# Fitting a minibinder to the phenylalanine loop of TsaE

A phenylalanine sits beside a proline in a loop of TsaE, a tRNA threonylcarbamoyladenosine biosynthesis protein from Flavobacteriales. Our 77-residue minibinder surrounds that ring, then reaches over a neighboring strand to an acidic helical patch. Every structure and binding verdict here is computed, not measured.

The target: MEISYKLEEINKACEFILNNSLYKLILFEGDLGLGKTTLIKNLCQFLGSSDNISSPTFPILNIYQGKKDEEIFHADLYRVDNLSDLNELGFIEILDNDSWIFVEWPNKFKNIFKKNYTLLQLKEISNNERKIKIINHEF

The starting binder: MDEALRRLLRFLEESGFPGAARYVALEIERAARRGDPERARRFLEQFAREVREYAREHGDRELYDEIYDLVEEVIRQ

Backbone model:
Amino acid sequence: MEISYKLEEINKACEFILNNSLYKLILFEGDLGLGKTTLIKNLCQFLGSSDNISSPTFPILNIYQGKKDEEIFHADLYRVDNLSDLNELGFIEILDNDSWIFVEWPNKFKNIFKKNYTLLQLKEISNNERKIKIINHEF
Amino acid sequence: MDEALRRLLRFLEESGFPGAARYVALEIERAARRGDPERARRFLEQFAREVREYAREHGDRELYDEIYDLVEEVIRQ
Repeated sequence: MEISYKLEEINKACEFILNNSLYKLILFEGDLGLGKTTLIKNLCQFLGSSDNISSPTFPILNIYQGKKDEEIFHADLYRVDNLSDLNELGFIEILDNDSWIFVEWPNKFKNIFKKNYTLLQLKEISNNERKIKIINHEF
Repeated sequence: MDEALRRLLRFLEESGFPGAARYVALEIERAARRGDPERARRFLEQFAREVREYAREHGDRELYDEIYDLVEEVIRQ
């Protein structure tokens, strides 16, 4: 399942993602600078969050509140050096939650994602246009 | 929840990091439920290291130094 969108059409991308993602654990793949964090910010707003979604991405884990007290977890694994640090930060335990979990840079730790998830592959078409491919992985 | 932790959480919220405040609160609560205060200490020590790395790489050192000092106060409690 694929969509192309211009950066001003980011709401269209968010709707497509929410309509075609089978799982709340969503892994975001894509090169640096493609707007993964901006897309996640807009997804949180779609899910009813009025929280200030911080930029820069700090800390590695943030918890936002959506509609009806639903929690939204945002993890950015870019700066995590090893699995021990990730465990000390409580990330592995978060994966057990039945909440929205948005993960940037998931490929750094291939073996920790052991339940069904949605994979989003973000690619640049041009400076103003992106393509998203959605893959629902079932174990 | 002790007074040092309340100061840290309030500062994070007021400084534009409400997601971080909820994250810190969740991890401390988890450690308390498990009767595992050493887990809380290790989390806070790792969190403090993350704050230091951000302070080195980004402007506004004053903000991150304050967060670091508040985390150290919680660790000392």

Replacements always refer to the binder. Each variant is compared with the parent sequence, the best design up to that point.

## The F58 loop and the acidic patch

Think of P18E+R39Y+R42Q+Y54F as a large downgrade to predicted binding. In the parent sequence, binder R39 and R42 pair with target E93 and E88, Y54 rests against target F58, and P18 grazes target N52 and I63. The variant cannot be placed reliably. Lost charge pairing is a plausible cause, though no replacement is isolated.

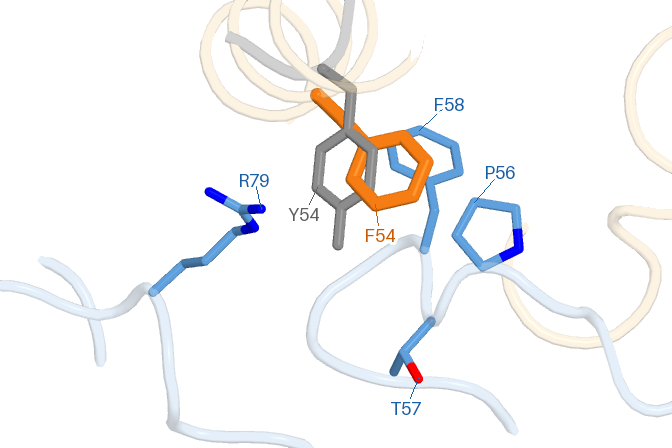
Y54F laid onto the parent's pose near target F58 and R79, with the old side chain gray, the new one orange and target residues blue. Each close-up shows one of several predicted models, with close polar atoms joined by dashes; the text follows the consensus of the predictions, so the two can differ.

As long as R34A is included, the binder is expected to fall far behind the parent sequence. Binder R34 forms a salt bridge with target E93. Alanine makes no lasting contact and the binder docks differently, so the arginine may help set its orientation.

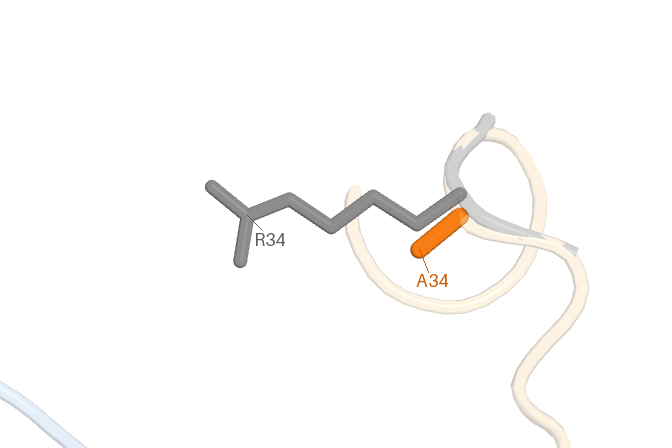
R34A, with the old binder laid onto the new pose and no target residue close enough to draw.

The modeled complex suggests that Y54E+Y64F greatly loosens binding. Both binder tyrosines originally lean on target F58, and the variant has no dependable pose to show what changes there.

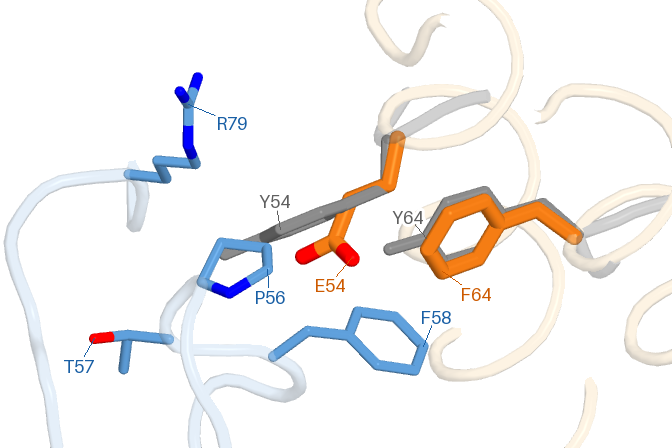
Y54E+Y64F laid onto the parent's pose near target F58 and R79.

Should R34Y be adopted, the predicted hold on the target becomes much weaker. Tyrosine loses the bridge to target E93, the pose shifts, and binder A20, Y23 and F47 leave target P59. Bulk apparently cannot stand in for arginine here.

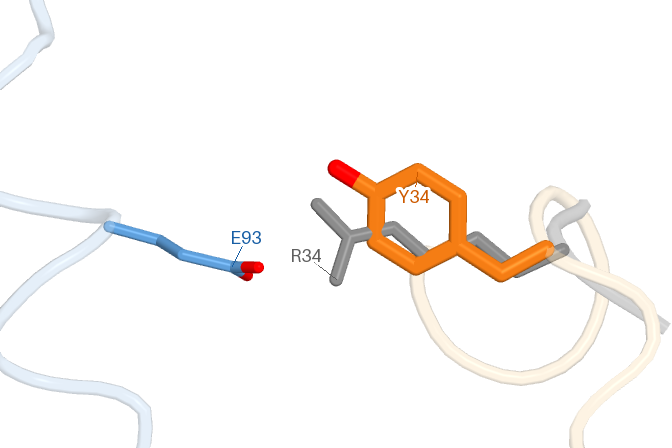
R34Y beside target E93.

Think of E50L+Y54E as neutral for predicted binding. Binder E50 lies along target F58, P59 and I60 and hydrogen bonds to the I60 backbone; leucine trades this for nonpolar contact with I60 and L89. Binder E54 moves from target F58 to P59 and pairs with R79. Gains may offset losses, and the parent sequence stays.

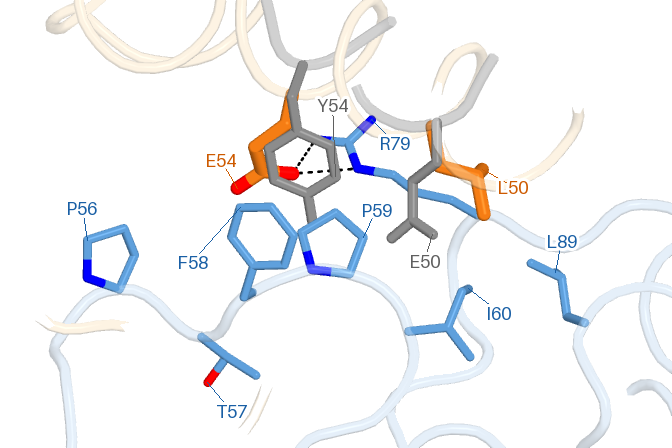
E50L+Y54E among target F58, P59, I60, R79 and L89.

As long as R39H is included, the binder is predicted to underperform the parent sequence badly. Arginine bridges to target E93, whereas histidine only brushes N87 and E88. It is probably too short, and too seldom charged, to serve this acidic patch.

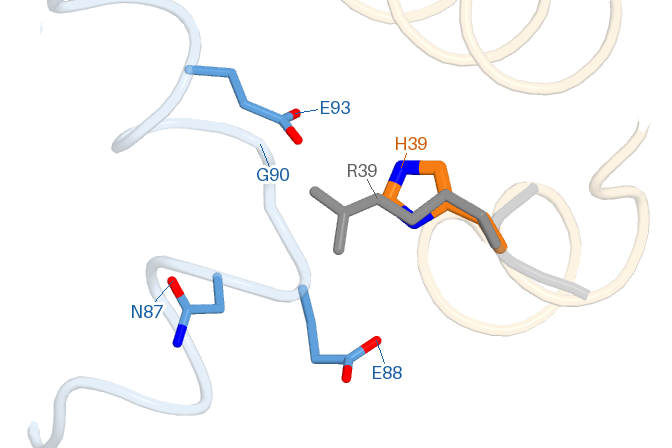
R39H near target N87, E88 and E93.

## The strand around I63

The modeled complex suggests that R22L+H58Y loosens binding. Binder R22 pairs with target D51, hydrogen bonds to the I63 backbone and lies against I63. Leucine keeps only the nonpolar contact, while binder position 58 skims target R79 either way. The missing polar bonds are a likely cost, though contacts with target P59 also disappear.

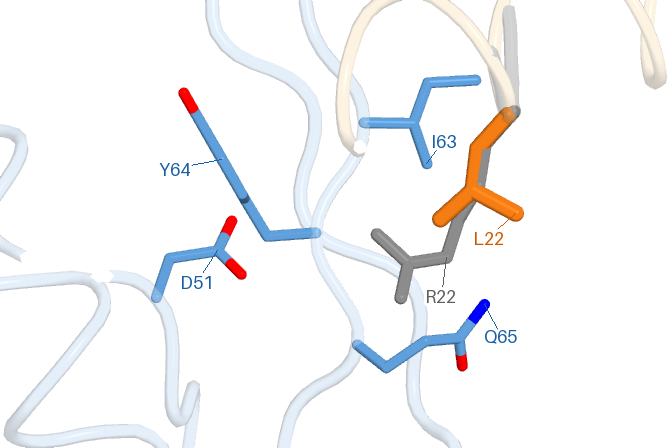
R22L near target D51 and I63.

Should A20S+R22L+Y23L+R34E be adopted, the target is expected to be held far more weakly. No trustworthy pose emerges. In the parent sequence, binder A20 meets target P59 and N62, while Y23 spans P59, L61 and I63 and hydrogen bonds to the L89 backbone. The variant also removes the arginines facing target D51 and E93, leaving several suspects.

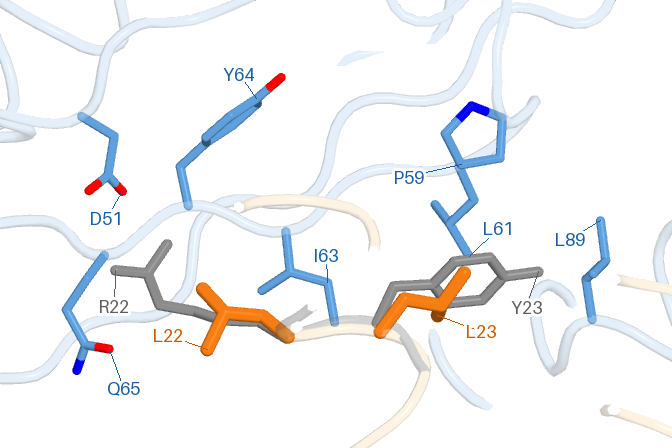
Y23L and R22L with target D51, P59, L61, I63 and L89.

## Charges around E88, E93 and D81

Think of E27M as an upgrade to predicted binding. Binder E27, on the second helix, puts a negative charge near target E93. Methionine instead settles against target G90, and binder R39 gains a salt bridge and a backbone hydrogen bond with target E88. Relief of repulsion probably helps, along with the new packing. This variant becomes the parent sequence.

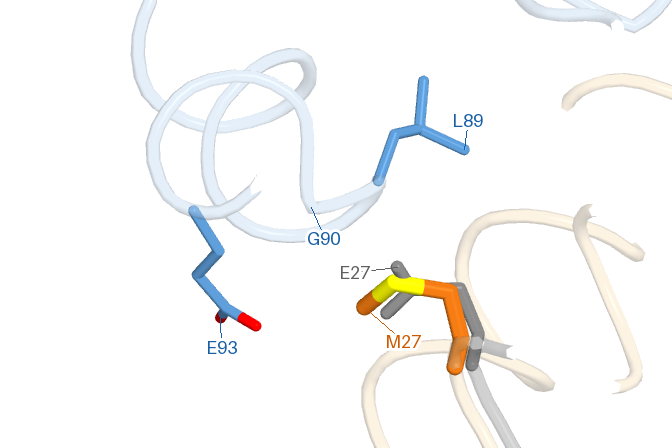
E27M near target L89, G90 and E93.

As long as R39F+F47L+E57D+Y64F is included, the binder is expected to trail the parent sequence. Binder F39 gives up arginine's bonds to target N87, E88 and E93, and binder R42 loses E88 too. The smaller L47 hardly reaches target P59. Binder D57 and F64 keep their partners, target R79 and F58, so suspicion falls mainly on the first two replacements.

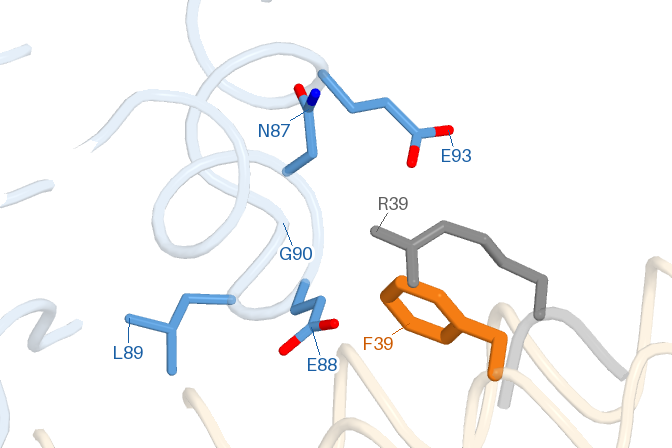
R39F near target N87, E88, G90 and E93.

The modeled complex suggests that R39T+Q46R loosens binding sharply. Binder R46 gains a salt bridge to target D85 but drops glutamine's contact with E88, and T39 has no stable partner. The new charge pair apparently cannot make up for what is lost, which includes contacts with target P59.

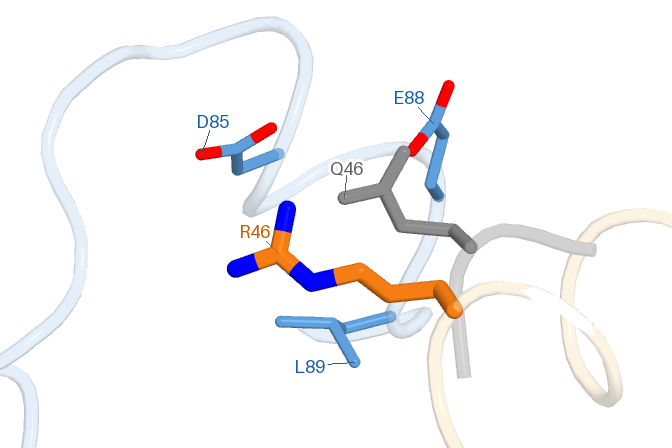
Q46R with target D85, E88 and L89.

Should E53R be adopted, the target is predicted to be held about equally tightly. Binder E53 sits near the like-charged target D81; arginine pairs with it and hydrogen bonds to the R79 backbone. That looks favorable, but contacts around target F58 and P59 reshuffle, perhaps canceling the gain. The parent sequence stays.

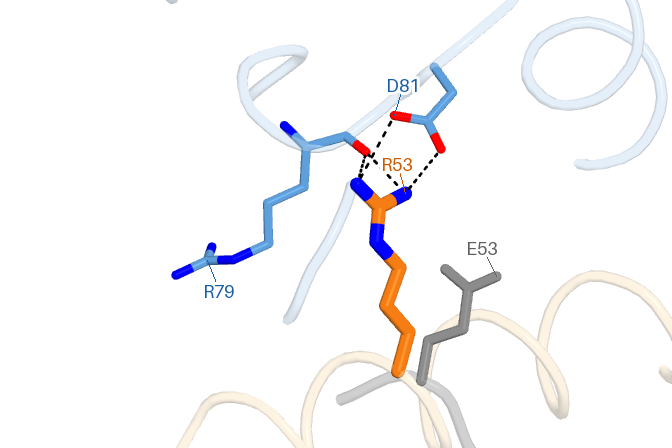
E53R beside target R79 and D81.

## The strand and its flanks

Think of G19L+R22L+R39H+F47Y as a severe downgrade to predicted binding. Binder G19 makes a backbone hydrogen bond with target I63, where leucine might crowd the strand. The variant also removes both arginines' polar bonds and adds a hydroxyl to the ring that meets target P59. With no reliable pose, these effects cannot be separated.

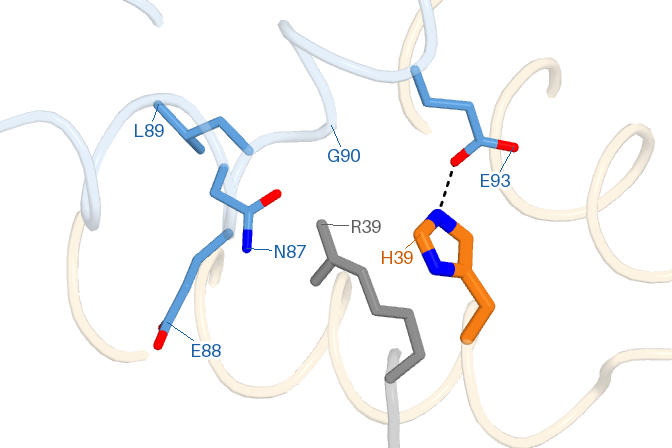
R39H with target N87, E88 and E93.

As long as R22F+Y54R is included, the binder is predicted to underperform the parent sequence. Binder F22 spreads over target I63, Y64 and Q65 but loses the D51 bridge and the backbone hydrogen bond. Binder R54 leaves target F58 for P59 and brings positive charge near R79. Either could hurt.

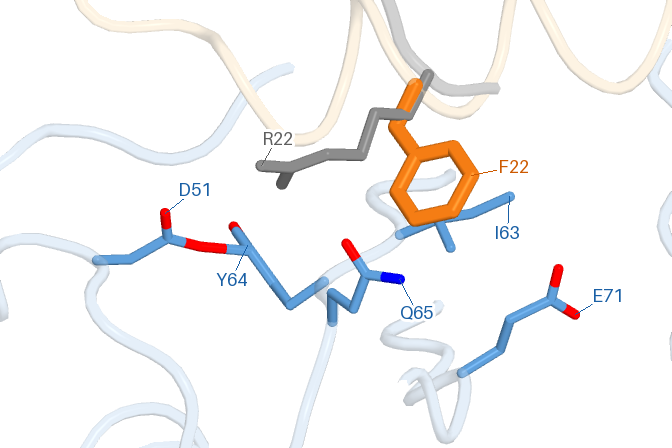
R22F near target D51, I63, Y64 and Q65.

The modeled complex suggests that L26H+E53R tightens binding. Binder H26 touches target I63 and F73, as leucine does, and R53 again engages target D81 and R79. Since E53R alone is neutral, histidine seems to contribute, by itself or in combination, though its contacts do not show how. Binder R34 loses its bridge to target E93, so that bond is dispensable in this setting. Both replacements join the parent sequence.

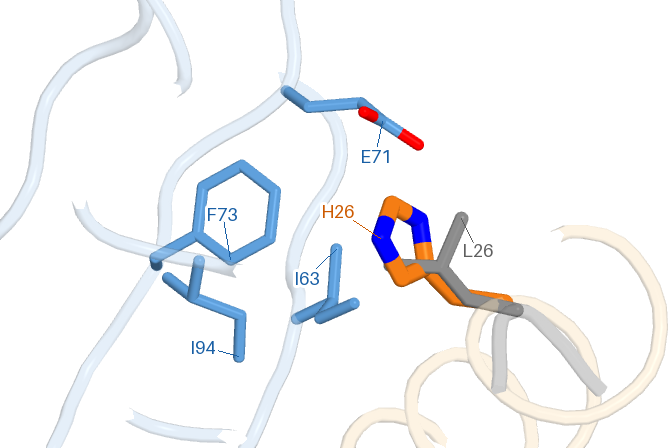
L26H with target I63 and F73.

Should D2S+G19A+Y64F+V74A be adopted, the target is expected to be held more tightly. Binder A19 keeps glycine's backbone bond to target I63 and adds contact with target N62 and Y64. Binder F64 stays against target F58, binder H58 gains target P56, and positions 2 and 74 have no lasting contact before or after. Alanine's snug fit is an attractive explanation, but it is not isolated. All four replacements are carried forward.

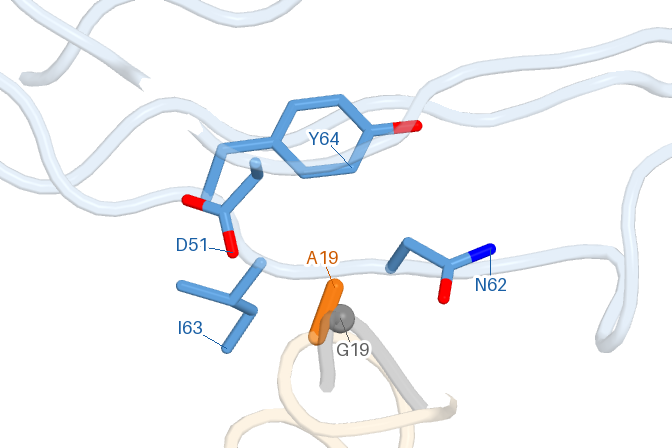
G19A beside target N62, I63 and Y64.

Think of R30F+Q46A+R53Q+Y54Q as leaving predicted binding about level. Binder F30 stays against target E93 but loses arginine's bridge to D96, A46 lets go of target D85, and Q53 of target D81 and R79. Binder Q54 still meets target F58. New contacts, binder R49 with target D85 and binder Y23 with target I94, may compensate. The parent sequence stays.

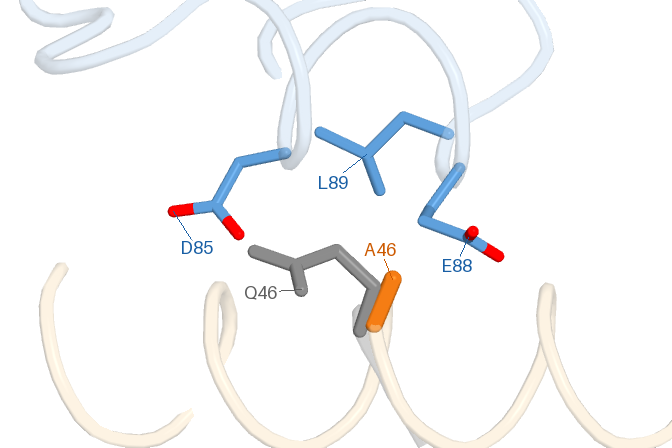
Q46A with target D85, E88 and L89.

## What TsaE asks of a binder

The best design carries D2S+G19A+L26H+E27M+E53R+Y64F+V74A. It is predicted to bind far better than the start, with a confidently modeled interface.

Its sequence: MSEALRRLLRFLEESGFPAAARYVAHMIERAARRGDPERARRFLEQFAREVRRYAREHGDRELFDEIYDLVEEAIRQ

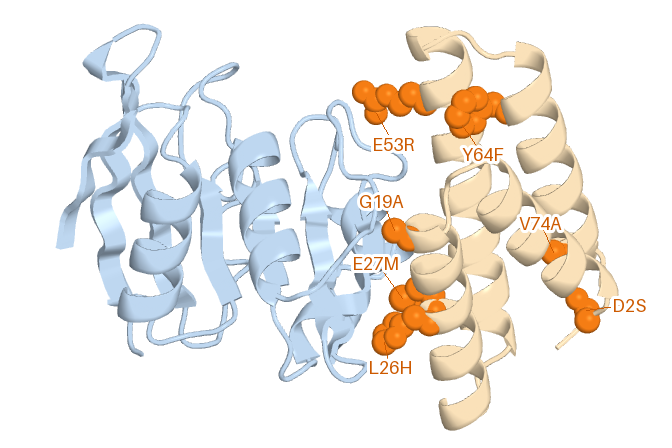
The final complex, with the target pale blue, the binder pale orange and side chains that differ from the start as orange spheres.

The predictions favor largely nonpolar cover for target F58 and P59, supplied by binder F17, A20, Y23, F47, V51, Y54 and F64, although position 54 accepts polar residues in some combinations. Along the target's I63 strand, they favor a small residue at binder position 19, arginine at 22 to reach target D51, and histidine at 26, at least alongside R53.

At the acidic patch, they favor arginine at binder position 39, supported by R42, and uncharged methionine at 27. Arginine at 34 is also worth keeping, even though its salt bridge does not persist. The changes to avoid are an acid beside target E93, swapping arginine 22, 34 or 39 for a neutral side chain, and counting on any new salt bridge to improve predicted binding by itself.